Interviewer: The target is a putative two-component regulator from Campylobacter sputorum, possibly just one domain of it: MSLNEHKLLWLFIHNIDKIVSYDMINEYVYFGKDTQKSSIHNAITRLKKSLGDIDIINIPSIGYTLKKYKE

The starting binder is a nanobody: QVQLQESGGGLVQAGGSLRLSCAASGGIFSSYMVGWFRQAPGKEREFVAASRWGRDSTYYADSVRGRFTISRDNAKNTVYLEMNSLKPEDTAVYYCAAARVGLDNDDPGYKWGFWGQGTQVTVSS

Here is the predicted structure of the unmutated complex.
């Protein structure tokens, strides 16, 4: 698991059922840089593949949330 | 095309409650997310709450979690925002919005493309 994927995982685990905004991801994972949304999506996709059937949902323009239970 | 109309705004004292309504027409489907944004004078518009159409999934901004509840009446094609324990900082124009998110909700290219006209909520101290 890459350093960025590890940081993403930690960020989501500490914010279950809460919104992890694009700003939070940029600040915590990417050192405050304004990262392309497609790059963030790809990183989350890789994280989901590494962890199996994990329920991370995109809220358009806002960010992502890790749901405690599947929809 | 999807059209959204808010109602229910008004003046309320701090600690009070208010329910906003958003009537949707023009074919909302399970591939949509419907929700609420708000904008106070001089501030950027901010996300408040959302729900997937036809599903139980709900999402809240941290500032309103535990105080606001989003719900839906499928027979009326209407989404509600029940606001409790209101604070002066909740004063804003509240907008209903919809985004087509697809069935899997995993395409970061989707945007909030449908907006209502807004309804004013004013919370006095």
């Amino acid at each position: 698991m890459s350093l960025n994927e590890h940081k993403l995982l930690w960020l989501f685990i500490h914010n279950i059922d809460k919104i992890v905004s694009y700003d939070m991801i940029n600040e915590y994972v990417y050192f405050g840089k304004d990262t392309q949304k497609s790059s963030i999506h790809n990183a989350i996709t890789r994280l989901k593949k590494s962890l199996g059937d994990i329920d991370i949902i995109n809220i358009p323009s806002i960010g992502y949330t890790l749901k405690k239970y599947k929809e | 095309q999807v059209q959204l109309q808010e109602s229910g705004g008004g003046l309320v004292q701090a600690g009070g409650s208010l329910r906003l309504s958003c009537a949707a027409s023009g074919g909302i489907f399970s591939s949509y997310m419907v929700g609420w944004f708000r904008q106070a004078p001089g501030k950027e518009r901010e996300f408040v709450a959302a729900s997937r159409w036809g599903r139980d999934s709900t999402y809240y901004a941290d500032s309103v979690r535990g105080r606001f509840t989003i719900s839906r009446d499928n027979a009326k094609n209407t989404v509600y925002l029940e606001m409790n324990s209101l604070k002066p900082e909740d004063t804003a124009v509240y907008y209903c919005a919809a985004a087509r998110v697809g069935l899997d909700n995993d395409d970061p290219g989707y945007k909030w493309g449908f907006w209502g006209q807004g309804t004013q909520v004013t919370v006095s101290s």

With residues numbered sequentially along each chain, how does it sit?

Designer: Its framework residues F37 and F47, with M33 of CDR1, cover a hydrophobic patch formed by target I19, I59 and I62. CDR2 lies along the target's strands and reaches its terminal E71. CDR3 surrounds target P60 and extends to the helix carrying H41. Every structure here is a prediction, and computation alone decides whether a mutation strengthens, weakens or maintains binding.

Interviewer: What happens if the binder takes R to T at position 55, A to G at 99 and D to N at 106?

Designer: That mutant ranks worse. Originally, R55 forms a salt bridge with target E71, A99 rests on target P60, and D106 has a backbone hydrogen bond to target H41. The mutant cannot be placed reliably, so its contacts are unknown.

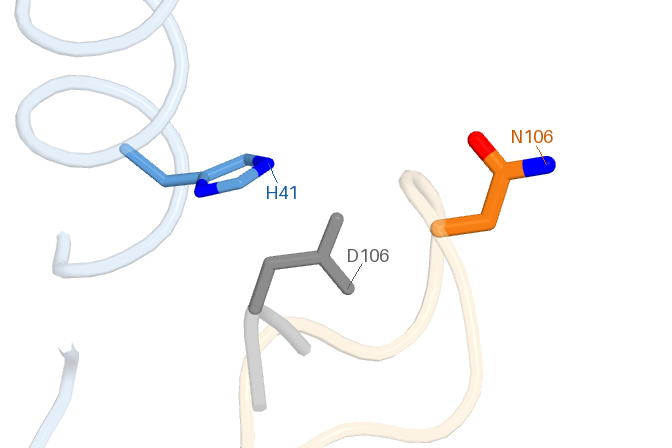
D to N at position 106, overlaid on the earlier pose near target H41, with the old side chain gray, the new one orange and target residues blue. Each close-up shows one of several predicted models, with close polar atoms joined by dashes; the text counts only contacts that most of the models share.

Interviewer: And Y to K at position 59, V to G at 101 and D to E at 107?

Designer: It ranks far lower, with no dependable placement. Binder Y59 lies across target I57, I59, T65 and K67 and hydrogen-bonds to E71. V101 touches target P60, while D107 only grazes target N58. Losing both a ring and a branched side chain plausibly strips away nonpolar contact.

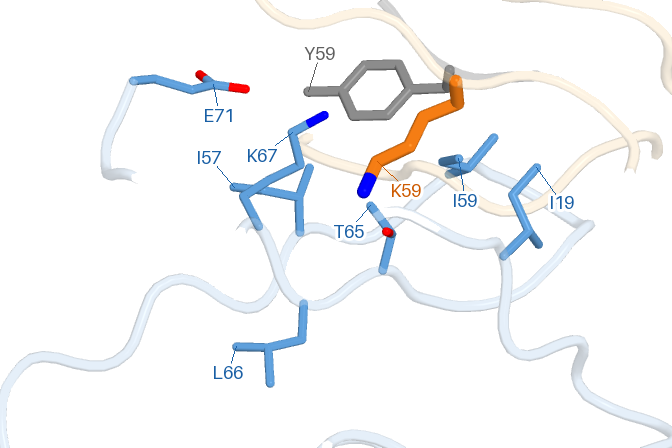
Y to K at position 59, overlaid on the earlier pose near target I57, I59, T65 and K67.

Interviewer: What about G to Y at position 109 alone?

Designer: It ranks about the same, so the starting design remains the incumbent. This CDR3 glycine has no lasting contact, and tyrosine merely brushes target S38.

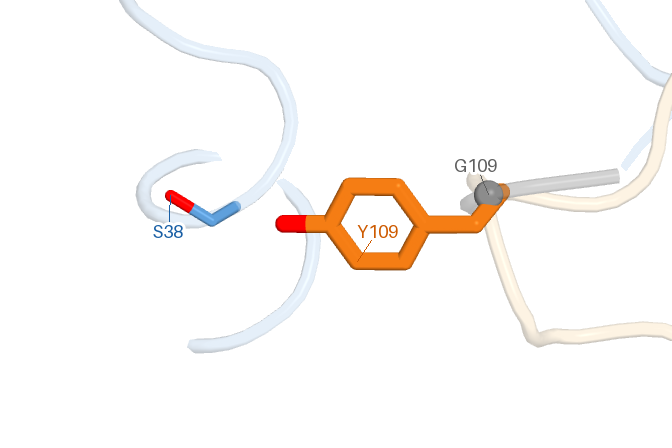
G to Y at position 109, beside target S38.

Interviewer: Suppose we combine Y to R at position 59 with D to E at 107.

Designer: Binding is predicted to be much weaker, and the docking is uncertain. Arginine puts a positive charge where the ring meets target isoleucines and K67, which may be unfavorable. But the mutation at 107 accompanies both lysine and arginine, so it could share the blame.

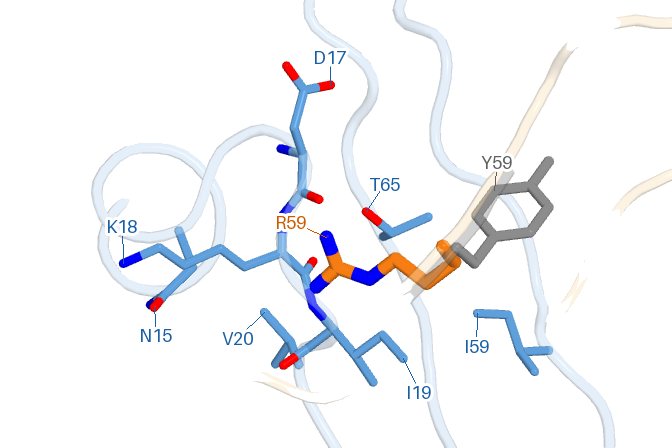
Y to R at position 59, overlaid on the earlier pose near target I19, I59 and T65.

Interviewer: How about Y to N at position 59, A to P at 99 and D to T at 106?

Designer: This also ranks far worse, without a trustworthy pose. Asparagine offers little to cover the target's isoleucines, and proline may constrain CDR3 beside target P60. The mutation next to target H41 could contribute too.

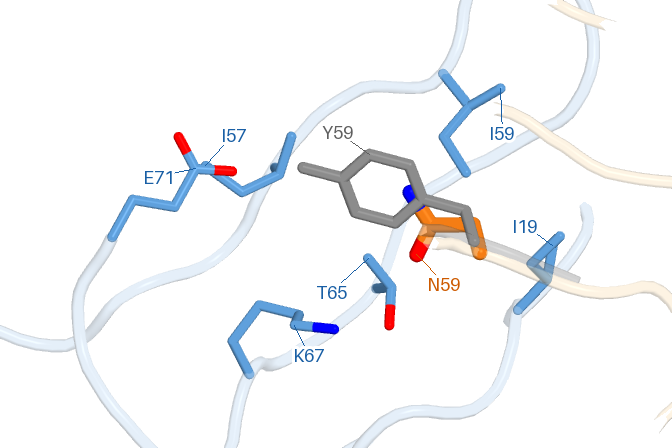
Y to N at position 59, overlaid on the earlier pose near target I57, I59 and T65.

Interviewer: Within CDR3, what of D to N at position 106, P to H at 108 and W to Y at 112?

Designer: The mutant ranks far lower. In the incumbent, D106 and P108 meet target H41, and W112 both covers target P60 and hydrogen-bonds to its backbone. Both sites may be disturbed at once, though no reliable model shows how.

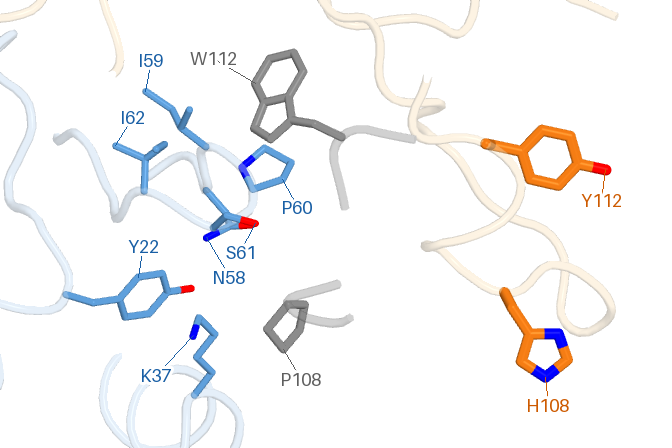
W to Y at position 112 and P to H at 108, overlaid on the earlier pose near target Y22, K37 and P60.

Interviewer: And simply Y to F at position 59?

Designer: It is predicted to bind much more tightly and becomes the incumbent. The ring stays against target I57, I59 and T65. It gives up target K67 and the hydrogen bond to E71, and binder S57 loses its hold on E71 too. I infer that this strand surface prefers a purely nonpolar ring. A hydroxyl must shed water to enter an interface, and its hydrogen bond may not repay that cost.

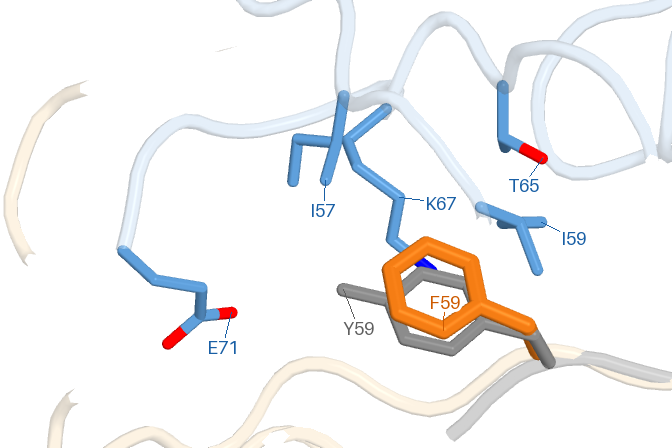
Y to F at position 59, with target I57, I59, T65, K67 and E71.

Interviewer: From there, what about S to Y at position 57, P to D at 108 and W to Y at 112?

Designer: That ranks far worse, and its placement is unresolved. Binder S57 only skims target I57 and E71, but P108 leans on target K37 and H41, and W112 holds target P60. Changing the latter two seems the likelier cause, though neither is isolated.

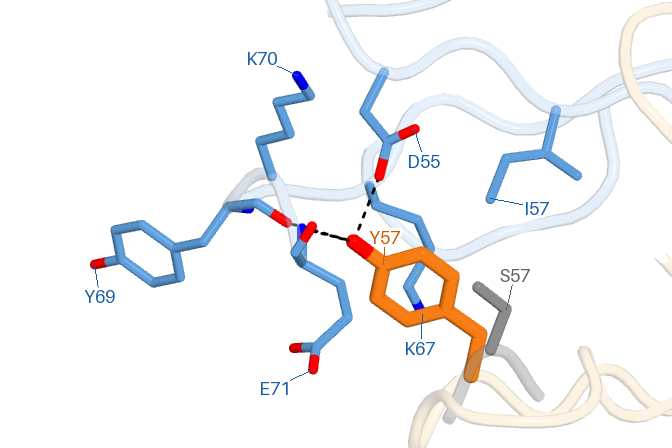
S to Y at position 57, near target D55, I57, K67 and E71.

Interviewer: Does G to Y at position 109 behave differently alongside F59?

Designer: The ranking is essentially unchanged, and the mutation is not kept. Again, a glycine with no steady partner becomes a tyrosine that just reaches target S38.

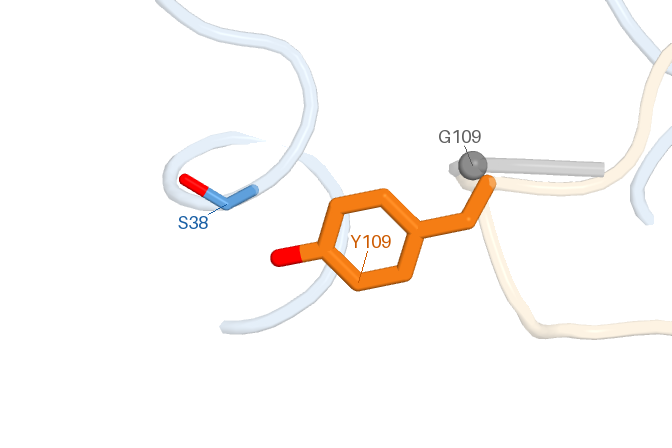
G to Y at position 109, next to target S38.

Interviewer: What about M to Y at position 33, S to G at 57 and D to Y at 106?

Designer: It ranks much lower and has no credible docked arrangement. Binder M33 touches target I59, where a stiff ring may fit less well than flexible methionine. The mutant also gives up S57's light contacts and the salt bridge that D106 makes with target K48 in this incumbent.

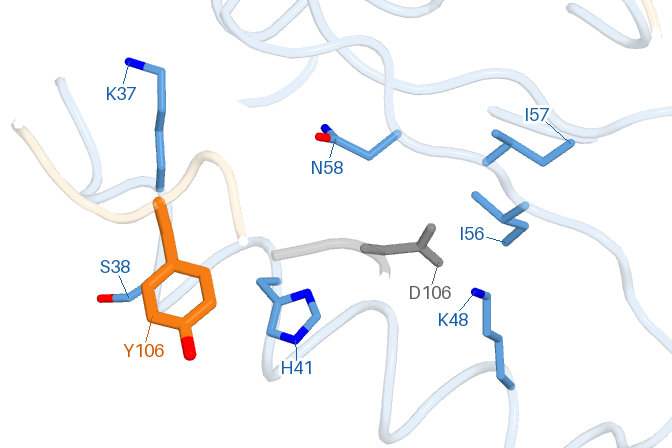
D to Y at position 106, overlaid on the earlier pose near target H41, K48 and N58.

Interviewer: Take S to R at position 57 with P to T at 108.

Designer: The pair is predicted to bind more weakly. Arginine reaches further than serine, forming a salt bridge with target D55 and lying against I57 and E71. Threonine, however, loses proline's contact with target H41 and hardly meets K37. That loss at the helix may outweigh the gain.

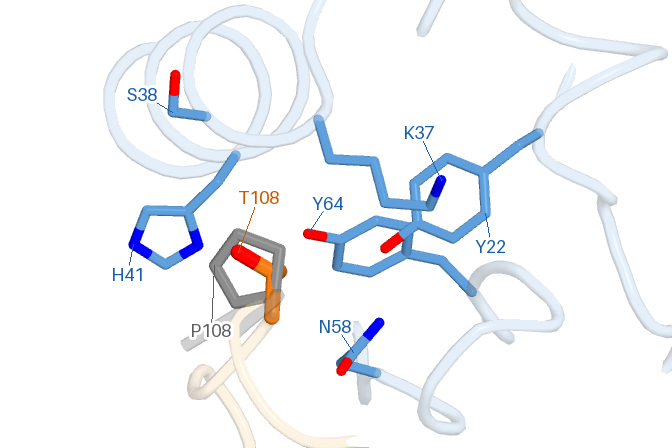
P to T at position 108, near target K37, S38 and H41.

Interviewer: And T to W at position 58 with K to V at 111?

Designer: It ranks worse. Binder position 58 keeps its backbone hydrogen bond to target K67, and position 111 stays at the fringe of target P60. The contacts don't explain the drop.

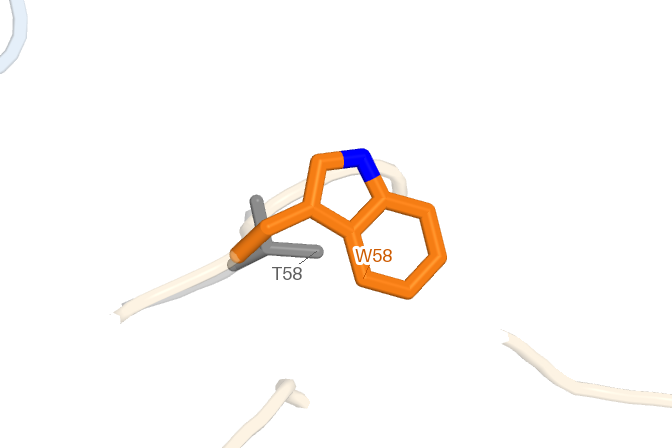
T to W at position 58, with no target residue close enough to be drawn.

Interviewer: What about D to F at position 106 together with G to Y at 109?

Designer: This ranks higher, and both mutations enter the incumbent. Phenylalanine trades the salt bridge and backbone hydrogen bond for broad contact with target H41, I44, T45, K48 and Y64. Y109 now settles against target S38. Binder S57 regains hydrogen bonding to target E71, while P108 leaves target K37. Since Y109 alone makes little difference, the ring at 106 probably matters, but the two may cooperate.

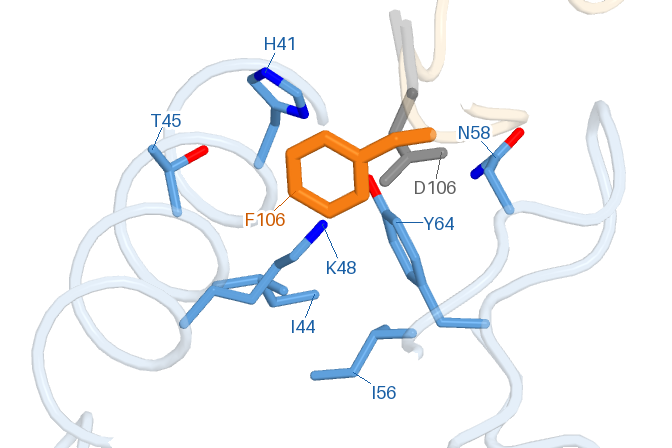
D to F at position 106, among target H41, I44, T45, K48 and Y64.

Interviewer: Then R to Y at position 55, V to Y at 101 and F to Y at 106?

Designer: The mutant ranks lower. Position 55 loosens against target E71, 101 loses target P60, and 106 retains only target H41. Binder N105 also lets go of target I57 and N58. The bulkier side chains may shift CDR3 out of place.

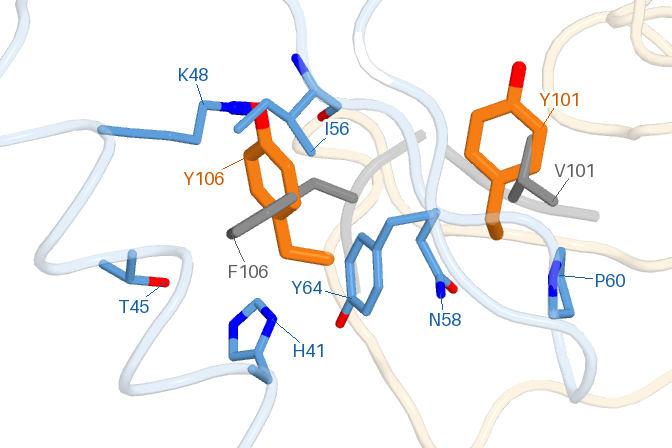
F to Y at position 106 and V to Y at 101, near target H41, N58, P60 and Y64.

Interviewer: How does G to D at position 102 fare?

Designer: Predicted binding is far weaker. Neither residue has a steady target contact, and the small shifts elsewhere don't account for it. Perhaps CDR3 needs a backbone shape that glycine adopts most easily.

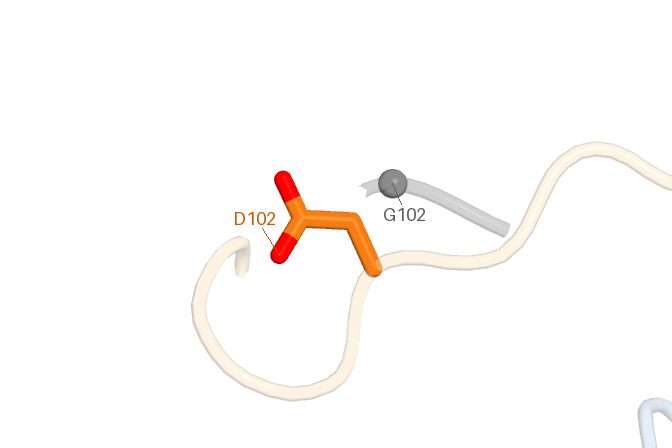
G to D at position 102, with the old binder overlaid on the new pose and no target residue close enough to be drawn.

Interviewer: And R to F at position 52, in CDR2?

Designer: It ranks far worse. Phenylalanine still meets target I57, but arginine's salt bridge to target E71 disappears, as does binder D56's backbone hydrogen bond there. New contacts from binder P108 to target K37 and binder Y110 to target P60 don't compensate. A positive charge probably suits this acidic chain end.

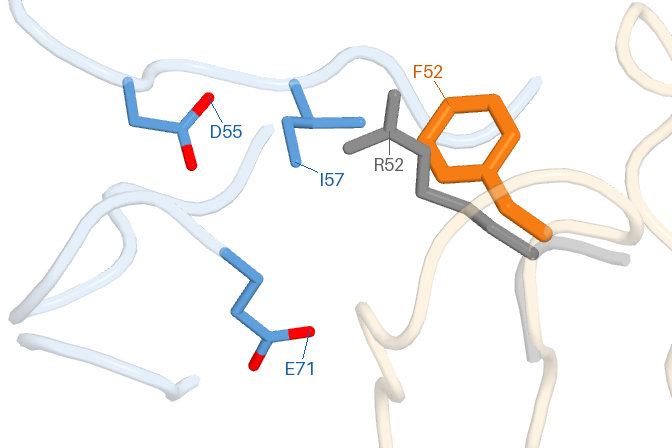
R to F at position 52, with target D55, I57 and E71.

Interviewer: What of D to N at position 56, F to D at 106 and Y to A at 110?

Designer: It is predicted to bind more tightly, and all three are carried forward. Binder D56 has a backbone hydrogen bond to target E71, but also sets a negative charge beside it, and asparagine has neither interaction. Alanine nestles against target P60, which tyrosine only skirts. Aspartate at 106 keeps just target H41, and binder N105 loses a backbone hydrogen bond with target N58. Less repulsion and a closer fit may outweigh those losses, but no single mutation can take the credit.

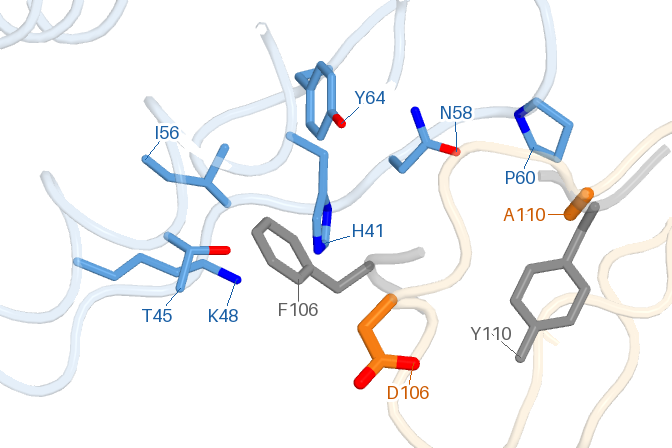
F to D at position 106 and Y to A at 110, near target H41, K48, P60 and Y64.

Interviewer: And R to V at position 52 with D to T at 107?

Designer: That ranks far lower. Here R52 only lightly touches target I57 and E71, and D107 target N58. Neither replacement holds a contact, although binder R55 gains a salt bridge to target D55 and binder F59 reaches target K67. Such faint losses explain little, but both replacements of R52 remove positive charge near E71.

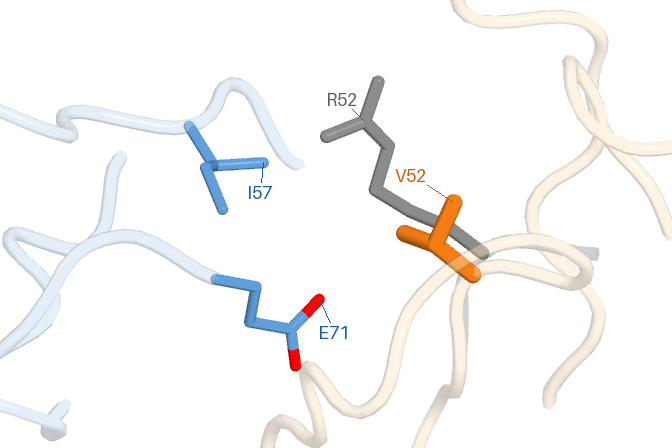
R to V at position 52, near target I57 and E71.

Interviewer: Which design stands best overall?

Designer: The one with D to N at position 56, Y to F at 59, G to Y at 109 and Y to A at 110, and with aspartate restored at 106. It ranks far better than the start, and its interface is confidently predicted, with Y109 now hydrogen-bonding to target S38.

Its sequence is: QVQLQESGGGLVQAGGSLRLSCAASGGIFSSYMVGWFRQAPGKEREFVAASRWGRNSTFYADSVRGRFTISRDNAKNTVYLEMNSLKPEDTAVYYCAAARVGLDNDDPYAKWGFWGQGTQVTVSS

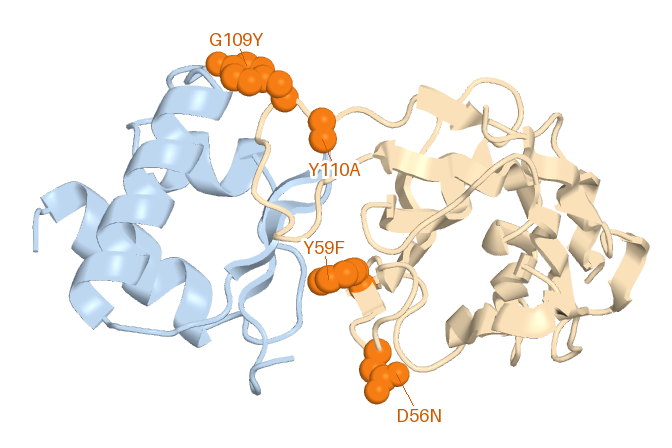
The whole final complex, with the target pale blue, the binder pale orange and side chains that differ from the start as orange spheres.

Interviewer: So what does this target want from a binder?

Designer: The predictions favor nonpolar cover for target I19, I57, I59, I62 and T65, supplied by binder M33, F47 and especially phenylalanine at 59. Around target P60, the best design uses compact side chains at 99, 101 and 110, plus W112. At the target's helix it keeps P108 and Y109, while aspartate and phenylalanine both appear in improved designs at 106. Near target E71, the predictions favor arginine at binder 52 and possibly a neutral residue at 56.

They argue against aspartate in place of binder G102 and against losing R52. Less certainly, since those mutations come in groups, they disfavor charged or small polar residues at 59 and replacements of V101, P108 or W112.